The target was a bacterial GCN5-related N-acetyltransferase, or possibly one domain of it: MQKTFNFDSFNLSLKELDSKEDLLDDDFEFTKLEIAEFLKENLGRYGDPLEDIINSIDYAFSKDKGKGGFVLVLYNAERITGSVVVNDTGMEGYIPEHVLVYIAVDKDCRGKGIGSNLLKETISRCNGDISLHVEYDNPARKLYEKLGFKSKYAEMRYKS

The starting design was a 92-residue minibinder: SVDETMAFATPEDVENYVKRFLKRNGLGDVWERVKARAAGMSKEERKEFFQKAFRIVYRIVQAARRAFGADPILPPAQRALLREAILAYLRQ

The predicted pose of the binder on its target:
Amino acid sequence: MQKTFNFDSFNLSLKELDSKEDLLDDDFEFTKLEIAEFLKENLGRYGDPLEDIINSIDYAFSKDKGKGGFVLVLYNAERITGSVVVNDTGMEGYIPEHVLVYIAVDKDCRGKGIGSNLLKETISRCNGDISLHVEYDNPARKLYEKLGFKSKYAEMRYKS
Amino acid sequence: SVDETMAFATPEDVENYVKRFLKRNGLGDVWERVKARAAGMSKEERKEFFQKAFRIVYRIVQAARRAFGADPILPPAQRALLREAILAYLRQ
Repeated sequence: MQKTFNFDSFNLSLKELDSKEDLLDDDFEFTKLEIAEFLKENLGRYGDPLEDIINSIDYAFSKDKGKGGFVLVLYNAERITGSVVVNDTGMEGYIPEHVLVYIAVDKDCRGKGIGSNLLKETISRCNGDISLHVEYDNPARKLYEKLGFKSKYAEMRYKS
Repeated sequence: SVDETMAFATPEDVENYVKRFLKRNGLGDVWERVKARAAGMSKEERKEFFQKAFRIVYRIVQAARRAFGADPILPPAQRALLREAILAYLRQ
């Protein structure tokens, strides 16, 4: 599905990718590898290895029961300007239905409301609760809170 | 890096990258020749063929990004370089 947005003097298209086949739509010219590299580059210190990013995109495209999600790509005629990866958990209640795994905006496009609108588009496409992890010093926390996210638990990890 | 990207990409991802980048940069005619060259290859031969084509495309793209920024549309000189490099590869 495709939608256009106007951000001040910017006209941007939004593509929702629910499967690998959506990458082949005639009106969409970017590749999975380009989406992954965009996320790697624009998440900076808050990102993950490229392998993890690619795995999250593949998971979003899975047709297996309890898996899935979607990828959003915000772009103009020449480049990607924003992207989102959502993974479905196959659970509900005690674990939210969706995880917002990655969201990034092109570093040259920040400060124009693009991130807020991209997050709103993400929320509107989720059926149920959404969780995410965000570093305490990440300025995106203010945006998440503005749009209704609340911090309830500290994340703890045991490293094997 | 090109090795990191290729290590985690499927053969389909690699082929799609080559196809889309050639076509996006006005090299659809070159893509048709790449496709024709691959048409008789076994699965294993095709995989190796496209990995090498991918390396050529990716290296030119990365060099352009260092010189001119992250624009996926290559400047004219780089498009000409890409055309020449792929055609040279196809002659081998």

The site on the target centred on an acidic loop, Asp25 to Thr31, and the helix after it, which carries Lys32, Leu33, Glu34 and Glu37. Around these lay Lys20, Leu23 and Leu24, a helical patch of Leu50, Glu51 and Ile54, and a loop bearing Glu78 and Arg79. The binder faced this surface with its first, second and fourth helices and nearby loops. None of these binders was made or assayed, so every structure and every effect on binding below is a prediction.

The first candidate carried R20K in the binder's second helix, where Arg20 had hydrogen-bonded to the backbone of target Leu23 and Phe28 and rested against Thr31. The edit was predicted to boost binding. Lysine kept those contacts, added hydrogen bonds to the backbone of target Asp25 and Phe30, and lay against Glu29. Its compact charged tip probably fitted among the loop's carbonyl oxygens better than arginine's broad, flat one. This became the best design so far.

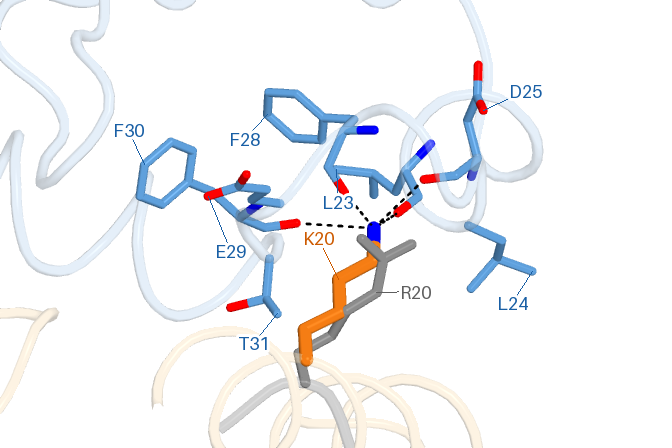
R20K beside target Leu23, Asp25, Phe28 and Phe30, with the old side chain in gray, the new one in orange and target residues in blue. Throughout, dashed lines are the polar contacts of just the one model drawn; a bond that most other predictions lack is treated as absent in the text.

In the same helix, D13I replaced an aspartate that leaned on target Lys32 and formed a salt bridge with it. This was predicted to be severely damaging. The variant could not be placed reliably on the target, so its contacts were unknown, but isoleucine has no charge to offer a lysine, and losing that pairing was a plausible cause.

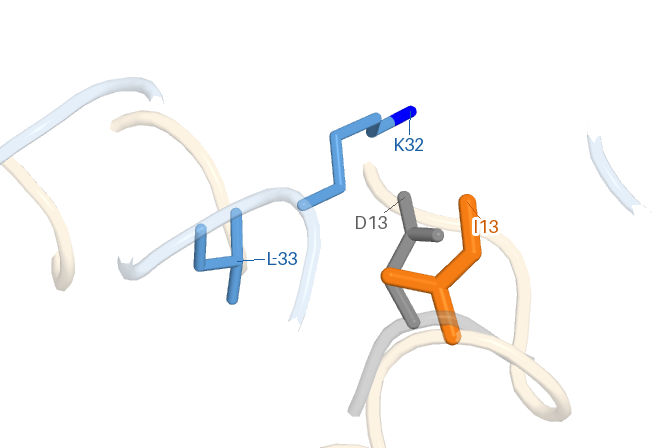
D13I, overlaid on the earlier design's pose, near target Lys32 and Leu33.

Next came F8L/D71S. In the binder's first helix, Phe8 touched target Glu51 and Ile54, while the binder's loop residue Asp71 sat near the like charge of target Glu34. The pair was predicted to be advantageous, and both edits were carried forward. Leu8 reached target Leu50 as well as Glu51 and Ile54, and Ser71 made no lasting contact. A better hydrophobic fit, relief of charge repulsion, or both could have been responsible.

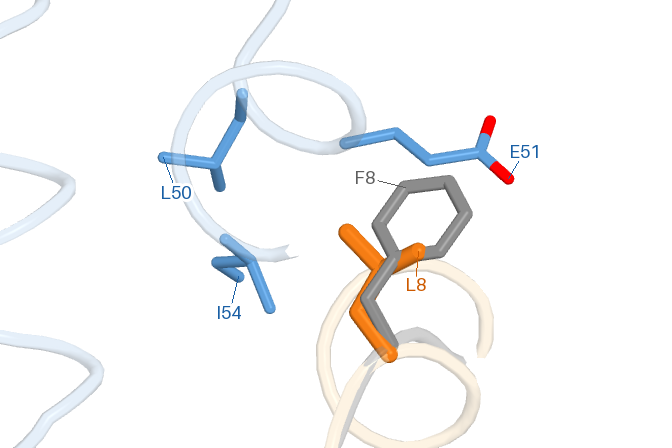
F8L against target Leu50, Glu51 and Ile54.

T10S altered the loop after the binder's first helix, where Thr10 hydrogen-bonded to target Lys20. The edit was predicted to be tolerated, with no clear gain, and was not kept. Serine only grazed that lysine, which suggested that the hydrogen bond had contributed little.

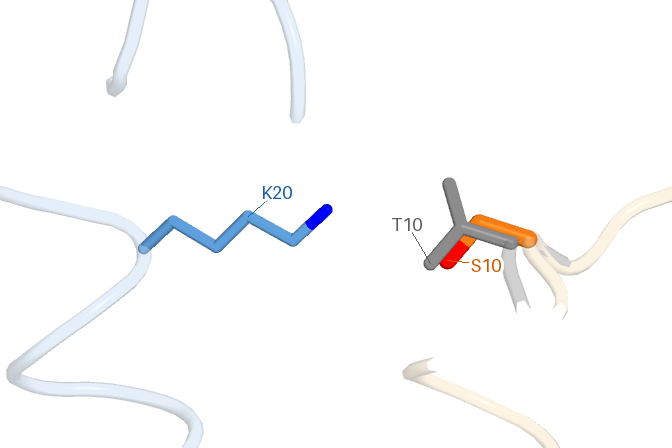
T10S next to target Lys20.

In the binder's fourth helix, Q62N shortened a glutamine that just brushed target Glu37. It was predicted to diminish binding. Asn62 had no persistent contact with the target, and binder Tyr58, a turn away, came off target Leu33. The glutamine's own faint contact hardly explained the result, so the effect may have been indirect.

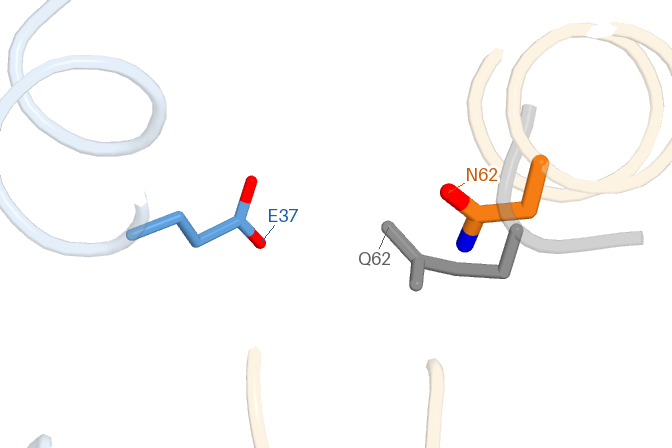
Q62N near target Glu37.

L8F/I73S returned phenylalanine to the spot where binder Leu8 met target Leu50, Glu51 and Ile54, and replaced a loop isoleucine that skimmed target Glu78. Together, the edits were predicted to be damaging. Phe8 held on to target Glu51 alone, and Ser73 found no regular partner. A poorer fit for phenylalanine would agree with the earlier F8L/D71S result, although neither candidate changed position 8 by itself.

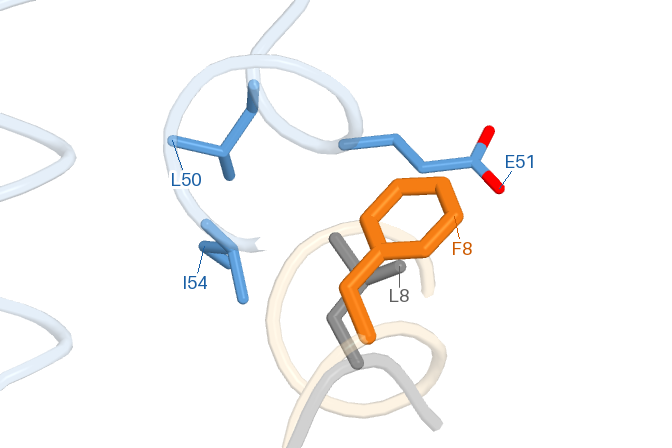
L8F facing target Leu50, Glu51 and Ile54.

K20R put arginine back in place of the binder lysine that bonded to the backbone of target Leu23, Asp25, Phe28 and Phe30. The reversal was predicted to diminish binding. Arginine still engaged the target backbone, trading Phe30 for Leu24, but binder Lys19 lost its salt bridge to target Asp26, and binder Tyr58 left target Leu33. The geometry of the hydrogen bonds seemed to matter here, beyond simply having a positive charge.

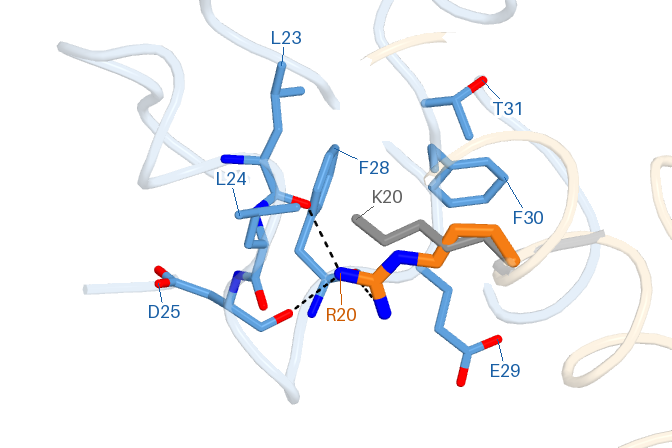
K20R among target Leu23, Leu24, Asp25, Phe28 and Phe30.

Y17N/F21K exchanged two aromatic residues on the binder's second helix. Tyr17 had covered target Thr31 and Leu33, and Phe21 had lain against target Glu34. The combination was predicted to diminish binding sharply. Asn17 hydrogen-bonded to target Thr31 and Lys21 formed a salt bridge with target Glu34, but target Leu33 lost contact with binder positions 17 and 58, and target Glu37 lost its bonds to binder Tyr58 and Arg65. The new polar contacts apparently could not replace the packing of the rings.

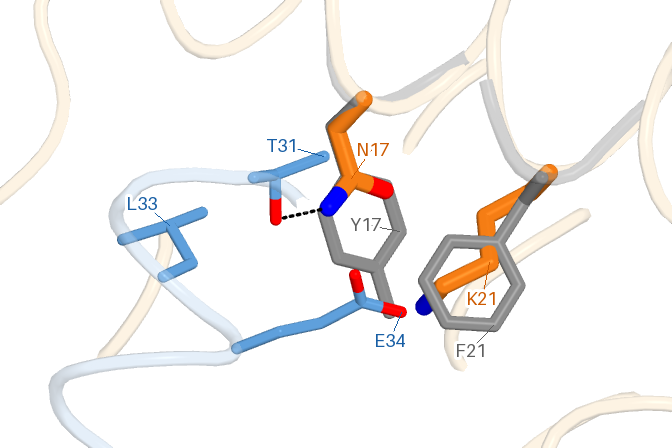
Y17N/F21K with target Thr31, Leu33 and Glu34.

V2A/A70K changed two binder residues with no steady hold on the target, one in the first helix and one in a loop. The candidate was predicted to be tolerated, leaving the best design so far in place. Lys70 gained a salt bridge to target Glu41, while binder Arg65 lost its bridge to target Glu37 and some packing shifted. The gains and losses may have cancelled.

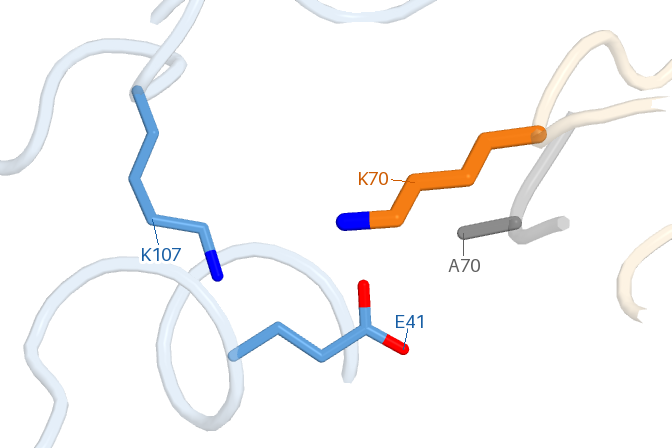
A70K with target Glu41 and Lys107.

L8N/R24K edited both the binder leucine on the target's Leu50 patch and an arginine in the second helix. That arginine hydrogen-bonded to the backbone of target Glu29, pressed on Phe30 and paired with Glu34. This candidate was predicted to be damaging. Lys24 preserved the hydrogen bond and salt bridge but let go of target Phe30, and Asn8 no longer reached target Leu50. Each edit gave up a nonpolar contact, so either could have carried the cost.

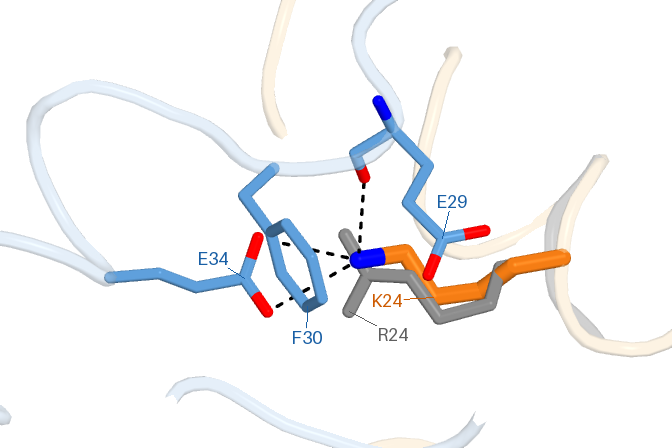
R24K beside target Glu29, Phe30 and Glu34.

L8G/R24Y revisited those positions, removing the side chain that met target Leu50 and swapping the partner of target Glu34 for a ring. The predicted damage was large. Gly8 scarcely met target Glu51 and Ile54. Tyr24 hydrogen-bonded to the backbone of target Asp26, Phe28 and Glu29 but could not form the salt bridge, and binder Asn16, Lys19 and Lys20 all lost contacts. The missing charge, the emptied patch and glycine's tendency to loosen helices were all possible contributors.

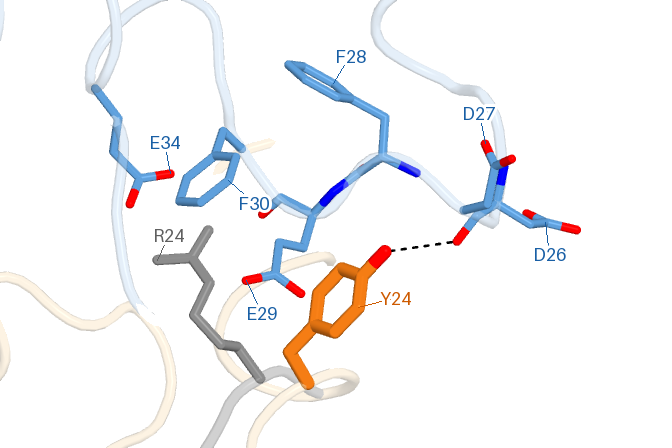
R24Y alongside target Asp26, Phe28, Glu29 and Glu34.

N16F/R24I placed two hydrophobic residues on the binder's second helix, where Asn16 touched target Leu24 and Arg24 linked the acidic loop to target Glu34. It was predicted to be highly damaging. No dependable bound arrangement emerged, so there were no new contacts to show how the blame divided.

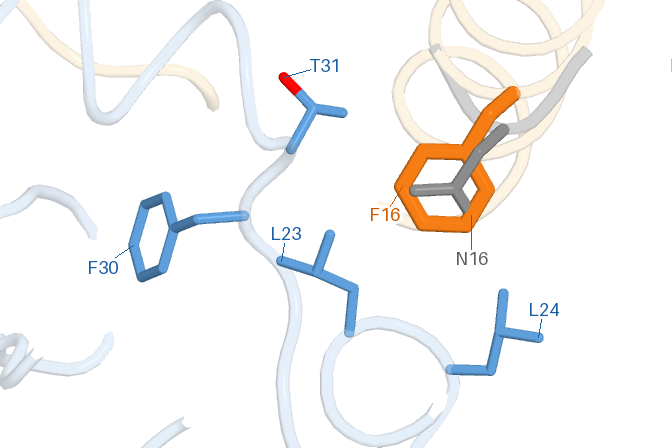
N16F near target Leu23, Leu24, Phe30 and Thr31.

D13L replaced binder Asp13, which in the best design so far formed salt bridges with target Lys20 and Lys32. The edit was predicted to diminish binding greatly, and the variant's position on the target was uncertain. With leucine faring as isoleucine had, the likely lesson was that this lysine-lined part of the target favored a negative charge over a greasy side chain.

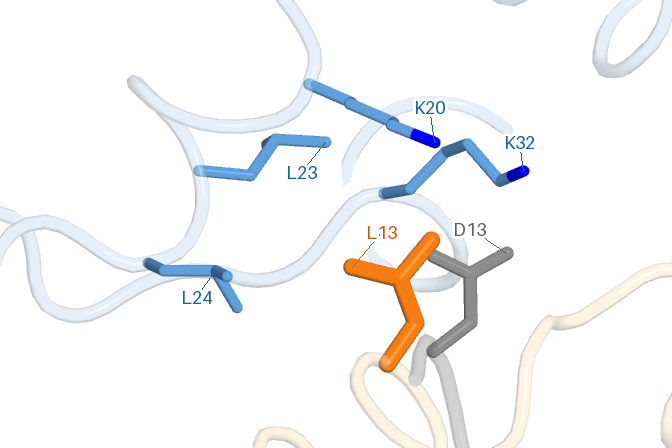
D13L with target Lys20, Leu23, Leu24 and Lys32.

R24V changed only the binder arginine that contacted target Glu29, Phe30 and Glu34. On its own, it was predicted to be very damaging. Valine merely rested on target Glu29, with neither the hydrogen bond nor the salt bridge, and binder Lys20 lost its bond to the backbone of target Phe30. This pointed to a need for length and positive charge at position 24, consistent with the steep predicted losses in the candidates carrying tyrosine or isoleucine there.

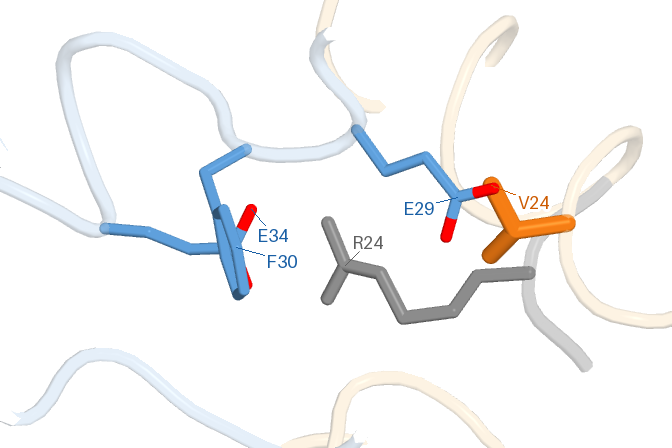
R24V facing target Glu29, Phe30 and Glu34.

A9L enlarged a residue in the loop after the binder's first helix, where alanine had no consistent contact with the target. It was predicted to boost binding substantially. Leu9 settled against target Leu33, and the other contacts stayed as they were. The longer side chain probably helped bury a hydrophobic residue already bordered by binder Thr5, Tyr17, Phe54 and Tyr58. The edit joined the best design so far.

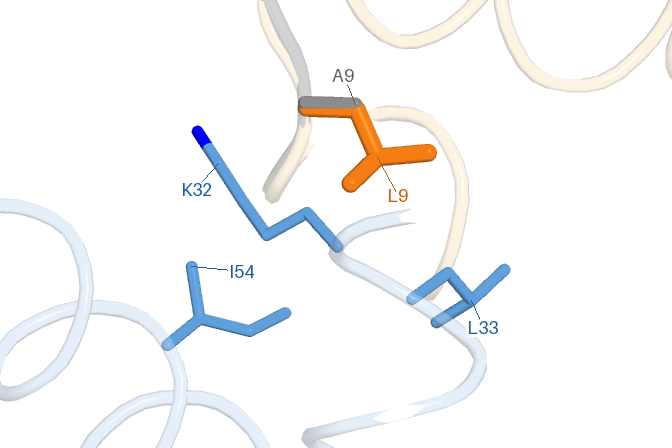
A9L beside target Lys32, Leu33 and Ile54.

L9T then put threonine in place of the leucine lying on target Leu33. Predicted binding diminished. Thr9 made no sustained contact, and binder Asp13 stopped packing against target Lys32. Like alanine, threonine seemed too short to cover the target leucine reliably.

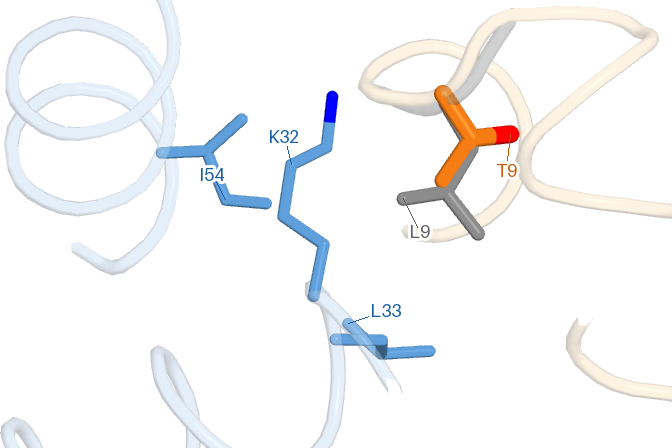
L9T near target Lys32, Leu33 and Ile54.

Y17D replaced the binder ring that spanned target Thr31 and Leu33 with a small acid. The edit was predicted to be damaging. Asp17 still touched target Thr31 but not Leu33, and binder Asp13 again lost its packing on target Lys32. Asparagine at this position had also missed target Leu33, suggesting that the ring's reach was what counted.

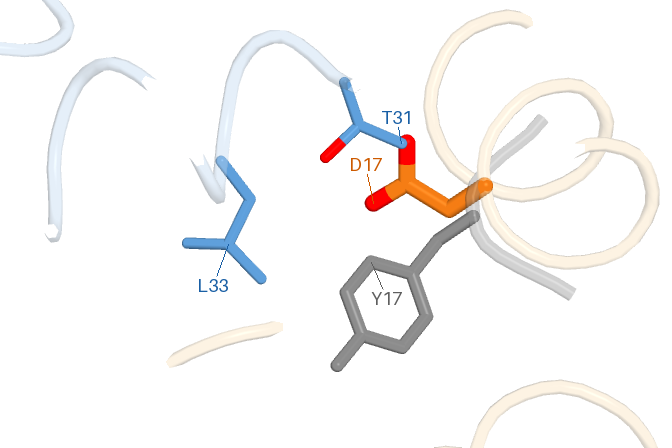
Y17D against target Thr31 and Leu33.

L8Y introduced tyrosine where binder Leu8 contacted target Leu50, Glu51 and Ile54. It was predicted to be tolerated, roughly matching leucine, and was not adopted. Tyr8 lay on target Glu51 and Ile54 without reaching Leu50. Neither an aromatic ring nor a missing Leu50 contact was therefore necessarily costly, a reason for caution in reading the earlier paired edits at this position.

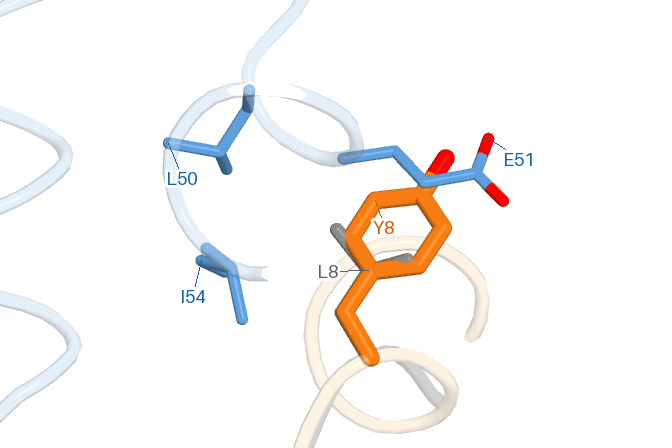
L8Y with target Leu50, Glu51 and Ile54.

The best design overall carried F8L/A9L/R20K/D71S and was predicted to bind far better than the start, with a confidently modelled interface: SVDETMALLTPEDVENYVKKFLKRNGLGDVWERVKARAAGMSKEERKEFFQKAFRIVYRIVQAARRAFGASPILPPAQRALLREAILAYLRQ

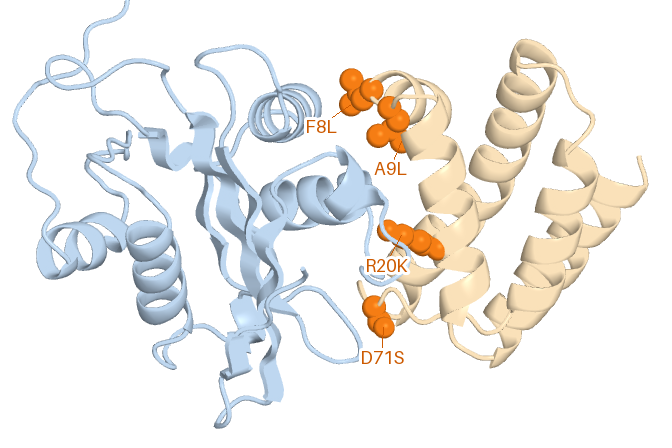
The final complex, with the target in pale blue, the binder in pale orange and the side chains changed by F8L/A9L/R20K/D71S as orange spheres.

Taken together, the predictions favored a binder that enclosed target Leu33 in sizeable nonpolar side chains, with leucine at position 9 and tyrosine at 17 as the best-supported choices. Binder Phe54 and Tyr58 shared that cluster but were never varied. Around it, the predictions called for specific charged residues on the binder: aspartate at 13 for target Lys32, lysine rather than arginine at 20 for the backbone of the acidic loop, and a long, positive side chain at 24, with arginine the safest choice, for target Glu29 and Glu34. Position 8 accepted leucine or tyrosine, and position 62 preferred glutamine to asparagine. The support for binder Phe21 and Ser71 came only from paired edits.

The things to avoid were hydrophobic replacements for the charges at binder positions 13 and 24, and short side chains at 9 and 17. New polar contacts brought no predicted benefit in candidates that also gave up packing around target Leu33.